Redesigning a minibinder against a bacterial YtoQ family protein

The target is a bacterial YtoQ family protein.

Target sequence: MLGVEVSDFWGDHKSAKINGIRTRLLIDKADVVVVKFGEKYRQWNAAFDVGYASAKGKSIIVIHPKEYTHALKEVDAVAHVVTDSENNVIELLKYIIQ

Starting binder: MKKYFVKAKLIKIGEDYFVIDLEILNLETGEELPVFISVEGPKEEAIEEFKLYASNLYEDVEIEIEIDEEEN

Predicted structure:
């Protein structure tokens, strides 16, 4: 019984819902949004963040493994830059933010 | 002497880990930079990749990553 304690208010601060709200507020403040997709299959939450940034009119840079291009066609379609090279993103960001 | 401060957080949404920046400050001016970076991946890899991005963008950067506890 003690191993399934009911979470208190502080436990709820770290819930996925709060993390989602935090991410959207941070995207709202930004001009440029960079999202790197890992190698995990079905990266729905990362794709949702790109969709949100697109709806908010942000400049979007996406990094994902090349083998996921088919699965991420909708993400790539709204991104301003798509690459599998982290070095290309670093160089672009240095130019933009100085 | 550090010129930039980056505060980030490791978060979990479902079974996905993300390291997201919370704040990028120019310590000389107090201005926030208008860039949001999110790195998805296995917990340790996402942390290391985020550190690499931040360090490569800013020569004199201090990085703080807040990590949710997974230990009992």
């Amino acid at each position: 019984m003690l191993g399934v304690e009911v979470s208190d208010f502080w436990g709820d601060h770290k819930s996925a819902k709060i993390n989602g709200i935090r991410t959207r507020l941070l995207i709202d403040k930004a001009d440029v949004v960079v999202v790197k997709f890992g190698e995990k299959y079905r990266q729905w939450n990362a794709a949702f963040d790109v969709g949100y940034a697109s709806a908010k009119g942000k400049s979007i840079i996406v990094i994902h493994p090349k083998e996921y291009t088919h699965a991420l066609k909708e993400v790539d379609a709204v991104a301003h830059v798509v690459t599998d090279s982290e070095n290309n993103v670093i160089e672009l960001l240095k130019y933009i933010i100085q | 002497m550090k010129k930039y401060f980056v505060k980030a957080k490791l978060i979990k949404i479902g079974e996905d880990y993300f390291v997201i920046d919370l704040e990028i400050l120019n310590l000389e001016t107090g201005e926030e930079l208008p860039v949001f970076i999110s790195v998805e991946g296995p917990k340790e890899e996402a942390i290391e990749e985020f550190k690499l991005y931040a360090s490569n963008l800013y020569e004199d950067v201090e990085i703080e990553i807040e990590i949710d506890e997974e230990e009992n």

Nothing here was tested at the bench: the structures and all changes in binding are a model's predictions.

The first mutant carries E40D. E40, on the binder's third strand, makes backbone hydrogen bonds with target K36 and G38. Predicted affinity decreases sharply. The aspartate still bonds to the backbone of target G38 and touches Q43, but the strand pairing here is gone, as are first-strand hydrogen bonds to target N19 and N45. The loss probably reflects this wider loosening more than the shorter side chain itself.

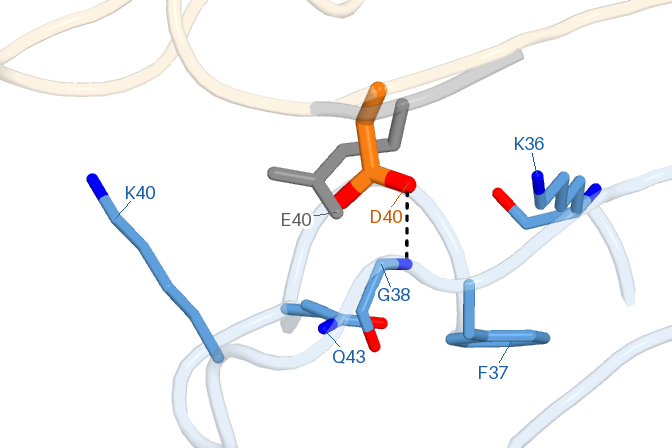
Binder E40D beside target K36, G38 and Q43, with the old side chain gray, the new one orange and target residues blue. The close-ups each come from a single predicted structure, whose polar contacts are dashed; the discussion ignores those that don't recur across predictions.

The next mutant combines I11T, I37W and L57I, at residues that touch target N19, V34 and L93, respectively. Predicted affinity is essentially unchanged, so the starting design remains the current lead. The binder shifts: T11 meets target R22, I57 meets K94, and W37 spreads across V34, I63, E86, V89 and L93. Hydrogen bonds lost from the first strand may offset the extra packing.

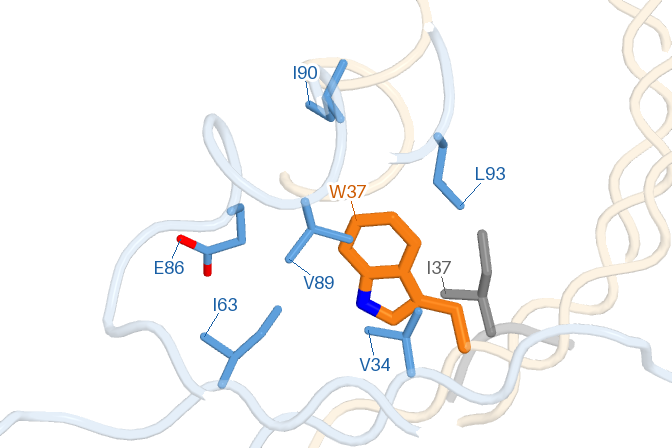
Binder I37W with target V34, I63, E86, V89 and L93.

F36Y, S38P and D68K come together. Binder F36 rests against target T23, L26, I27 and V33 and pairs its backbone with V32 and V34; binder S38 continues the pairing with target V34 and K36, while D68 has no lasting contact. There is a large decrease in predicted affinity, and the binder can no longer be placed reliably. Proline is the likeliest culprit, since it lacks the amide hydrogen that strand pairing needs, though it is not tested alone.

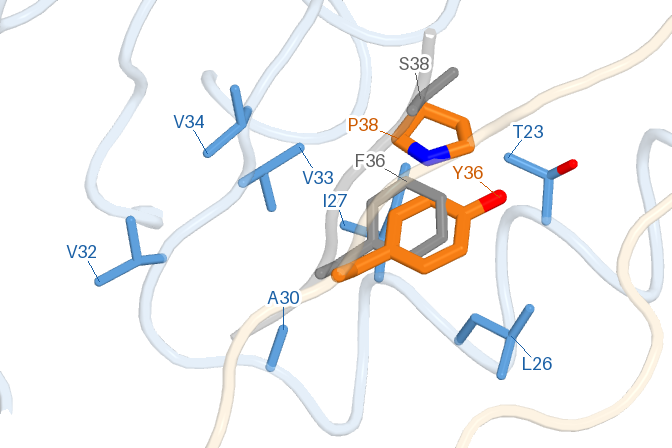
Binder F36Y and S38P near target L26, I27, V32 and V34.

L33F changes a third-strand leucine that makes no persistent contact with the target. Predicted affinity increases, and this mutant becomes the current lead. With the binder slightly differently arranged, F33 lies against target D31, V32, I96 and I97. The ring probably covers a largely hydrophobic patch that leucine did not engage.

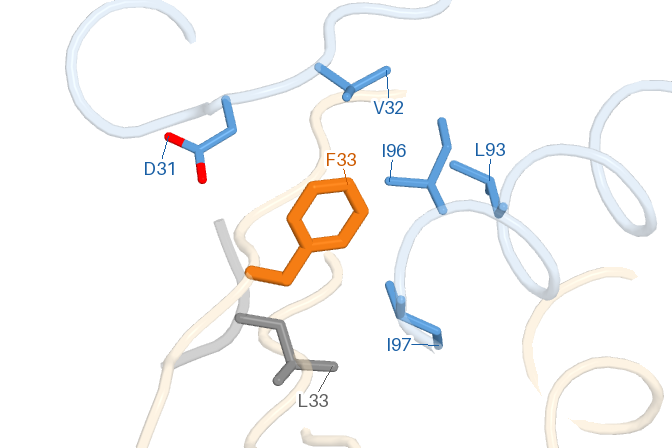
Binder L33F with target D31, V32, I96 and I97.

On that background come E40Y, L52M, Y53L and E69L. Binder E40 now touches target Q43; the helix residues L52 and Y53 both contact target E86 and I90, with Y53 also reaching V89; E69 holds no contact. Predicted affinity hardly moves, and the set is dropped. Y40 lies against target N45 and A46 and hydrogen-bonds to D49, but M52 disengages and L53 only grazes I90 and L93. Gains and losses may cancel.

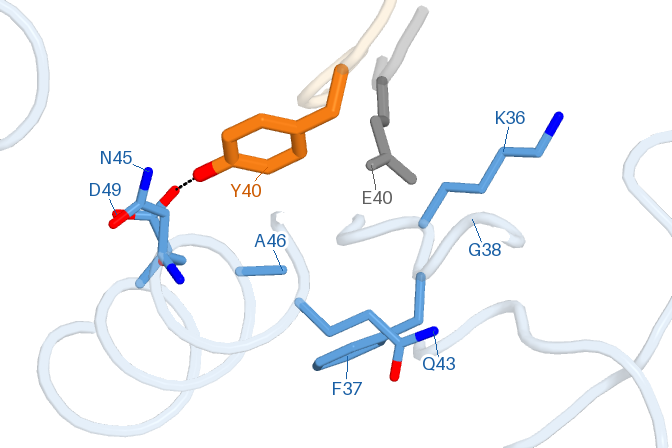
Binder E40Y near target Q43, N45, A46 and D49.

Another mutant has Y17F, E23D and Y53R. Binder Y17 hydrogen-bonds to target D49, E23 forms a salt bridge with target K29, and Y53 covers target E86, V89 and I90. Here predicted affinity decreases. F17 touches target N45 and A46 but has no hydroxyl for D49, and the shorter D23 loses K29. R53 gains a salt bridge to target E86 and a hydrogen bond to N87 while leaving V89, which apparently does not repay the losses.

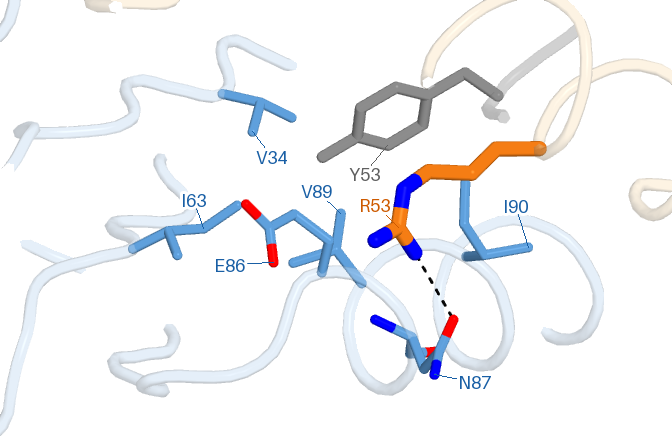
Binder Y53R with target E86, N87, V89 and I90.

I13M alters a first-strand residue that touches target N19 and bonds to it through its backbone. The substitution increases predicted affinity and is kept. M13 retains both interactions and also reaches target R22, plausibly because a long, unbranched side chain can lie further along the target helix.

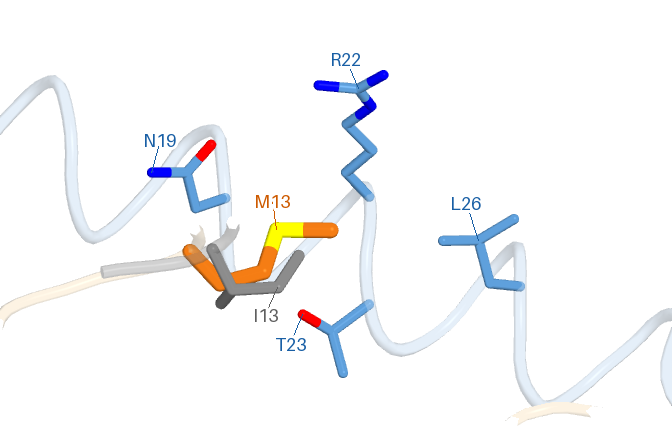
Binder I13M beside target N19, R22, T23 and L26.

G41A, Y58V and E71N all fall in binder loops. Y58 brushes target K94 and I97, and the other two have no stable contact. Predicted affinity increases, and all three enter the current lead. V58 settles against target I97, N71 hydrogen-bonds to target N19, and A41 stays uninvolved, although neighboring E40 regains its backbone pairing with target K36. Any of these could contribute.

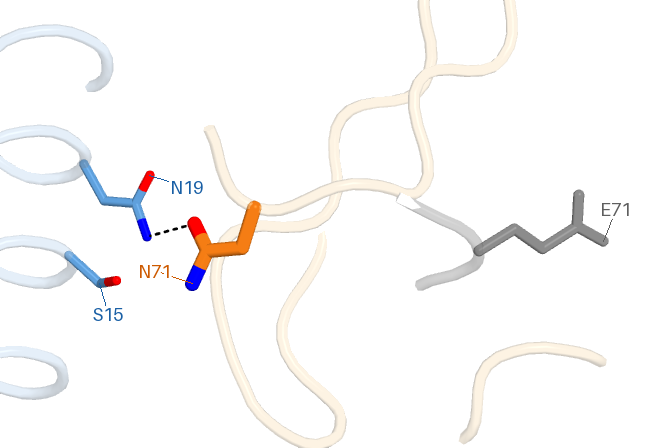
Binder E71N near target S15 and N19, with the old binder superimposed on the new pose.

F36M replaces the binder ring that sits against target T23, L26, I27 and V33. The result is a decrease in predicted affinity. Methionine preserves the backbone pairing and touches target L26 and I27, but not T23 or V33. It may fit this surface less well, although contacts also shift elsewhere and the cause is uncertain.

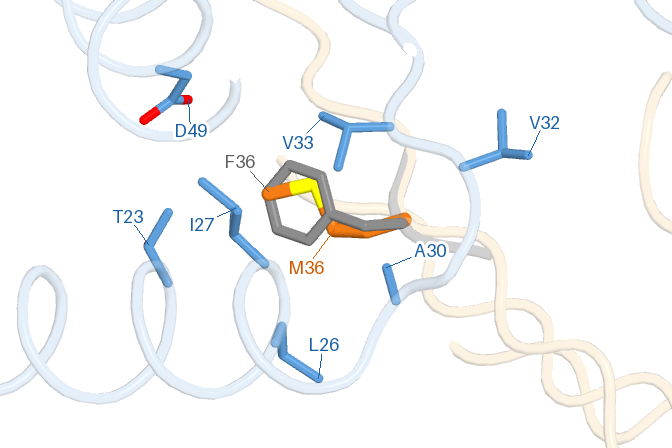
Binder F36M with target T23, L26, I27 and V33.

In the mutant with I11L, D21E and I24Q, the original residues contact target R22, L26 and K29 (the latter by a salt bridge from D21), and I97, respectively. Predicted affinity decreases. L11 only skims target R22 and L26, while E21 and Q24 keep their predecessors' partners. A polar glutamine may suit I97 poorly, and binder E40 loses its pairing with target K36, but no single cause stands out.

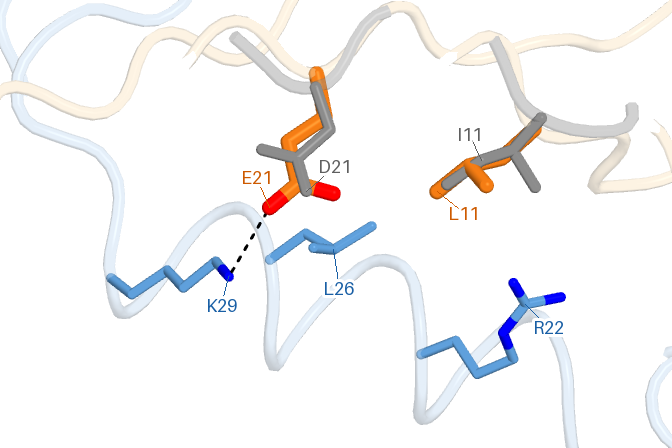
Binder D21E and I11L with target R22, L26 and K29.

E40D is now tried in the current lead, where E40 pairs with the backbone of target K36 and touches Q43 and A46. Predicted affinity stays about level, and glutamate is retained. This time aspartate keeps the pairing, along with the Q43 contact. The contrast with the first mutant suggests that what matters is whether the surrounding pose holds the strand in place.

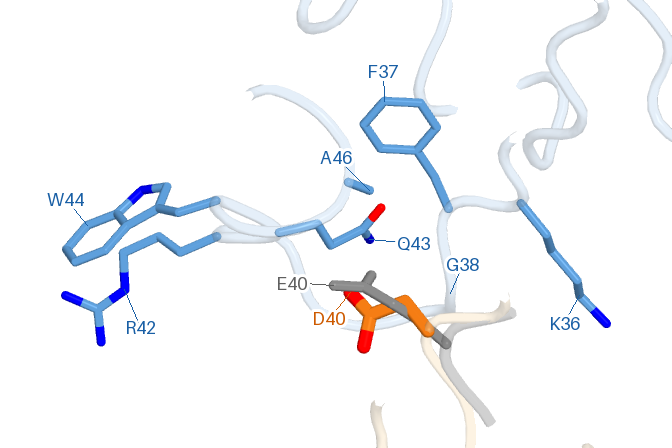
Binder E40D with target K36, G38, Q43 and A46.

P34K, F36A, E49V and Y53F are made together. Binder P34 touches target K29, A30 and D31, pairing with the last, and F36 covers target T23, L26, I27 and V33. Binder E49 bridges to target K36 but lies near the like-charged E86, and Y53 contacts target V89, I90 and L93. Predicted affinity increases, making this the current lead.

K34 adds backbone pairing with target V32, probably through the amide hydrogen that proline lacked. A36 gives up the ring's contacts yet stays paired, so bulk is not essential there. V49 removes both the salt bridge and the possible repulsion, and F53 covers target E86, V89, I90 and L93. The credit cannot be divided among the four.

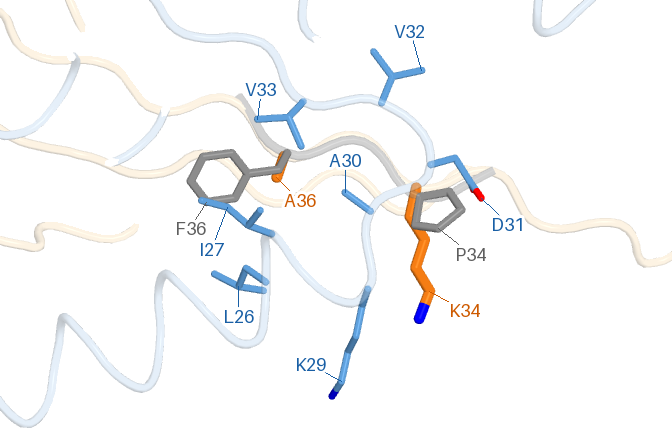
Binder F36A and P34K alongside target L26, I27, K29, D31 and V32.

Next are L52E, E59T and N72Y. Binder L52 lies against target E86 and I90, E59 grazes target Q98, and the backbone of N72 bonds to target S15. No real change in predicted affinity follows, and none is kept. E52 retains only a faint contact with I90, T59 has none, and Y72 preserves the backbone bond, which needs no particular side chain.

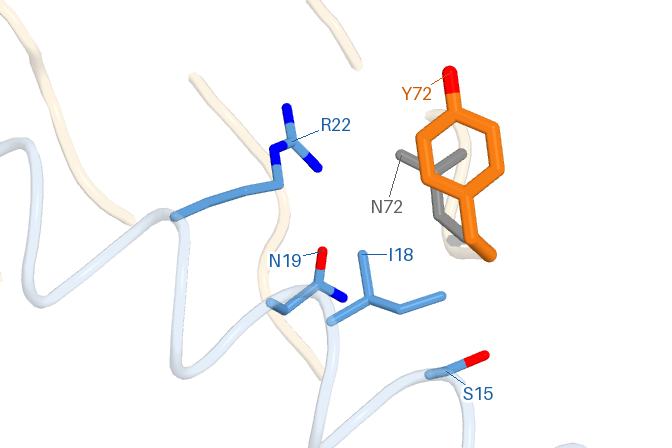
Binder N72Y near target S15, I18, N19 and R22.

V19I, L52S and V58I alter residues that touch target T23 and L26, E86 and I90, and, lightly, I97 and Q98. This combination decreases predicted affinity. Binder I19 keeps its partners and I58 rests on target I97, while S52 trades packing for a hydrogen bond to E86. Since position 52 tolerated reduced contact in other mutants, the lost bond between binder L57's backbone and target Q98 may also matter.

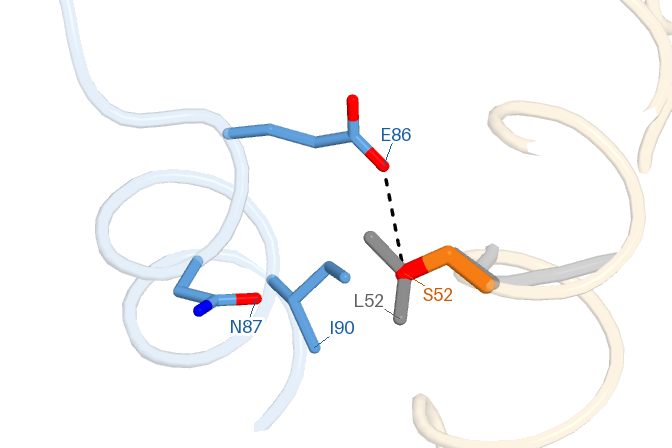
Binder L52S with target E86, N87 and I90.

F53L removes the binder ring covering target E86, V89, I90 and L93. Predicted affinity is much the same, and phenylalanine stays. Of those partners leucine keeps only I90, suggesting that a smaller hydrophobic side chain suffices.

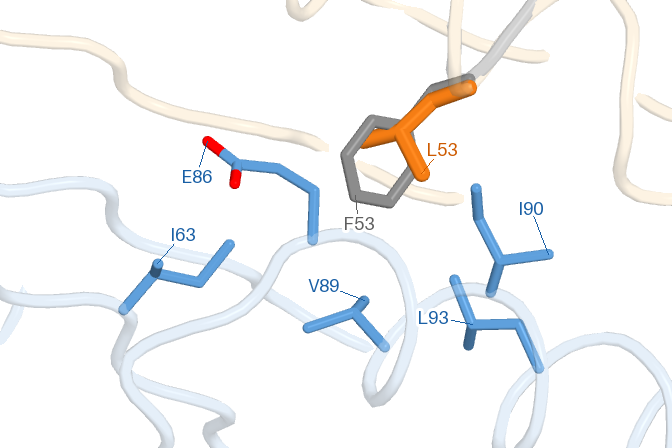
Binder F53L with target E86, V89, I90 and L93.

I11V, D16N, I24H and K34P form another mutant. Binder I11 skims target R22 and L26, D16 bridges to target K40, I24 touches target I97, and K34 pairs with target D31 and V32. Predicted affinity decreases steeply. V11 still brushes R22 and H24 still meets I97, but neutral N16 loses the salt bridge and P34 loses the V32 pairing. Earlier leads tolerated this proline, so the damage may be cumulative.

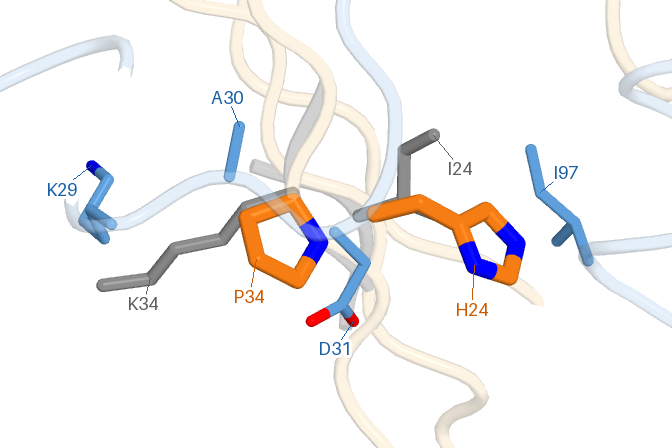
Binder K34P and I24H near target K29, A30, D31 and I97.

The best design overall carries I13M, L33F, P34K, F36A, G41A, E49V, Y53F, Y58V and E71N. Its predicted affinity is far above the start's, with a confidently modelled interface.

Final binder: MKKYFVKAKLIKMGEDYFVIDLEILNLETGEEFKVAISVEAPKEEAIEVFKLFASNLVEDVEIEIEIDEENN

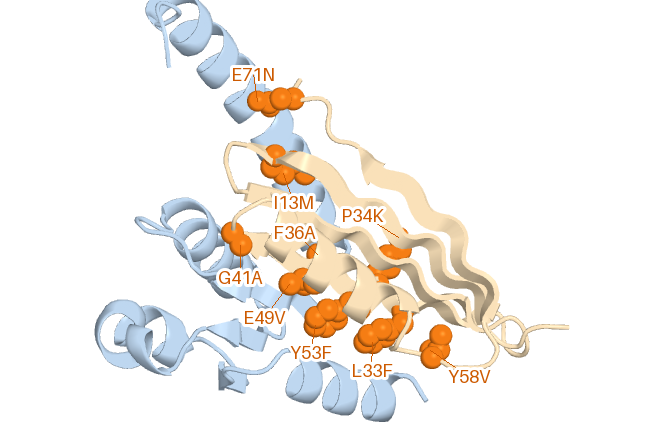
The final complex, with the target pale blue, the binder pale orange and side chains that differ from the start as orange spheres.

The predictions favor a binder whose third strand, through positions 34, 36, 38 and 40, pairs with the target backbone from D31 to G38. Proline is best avoided at 34 and 38. Position 36 accepts phenylalanine or, in the final setting, alanine, whereas methionine fares worse. The clearest individual gains are an aromatic ring at binder 33, against target V32, I96 and I97, and methionine at binder 13, along target N19 and R22.

Around this core, the favored designs place hydrophobic residues at binder 53 and 57 against target I90 and L93, with phenylalanine or leucine serving at 53. They also keep an acid at binder 16 for target K40, a tyrosine at 17 for target D49 and an isoleucine at 24 for target I97, although these were changed only in combinations. Extra side-chain contacts alone do not reliably increase predicted affinity, and substitutions that disturb the strand pairing are the ones to treat most warily.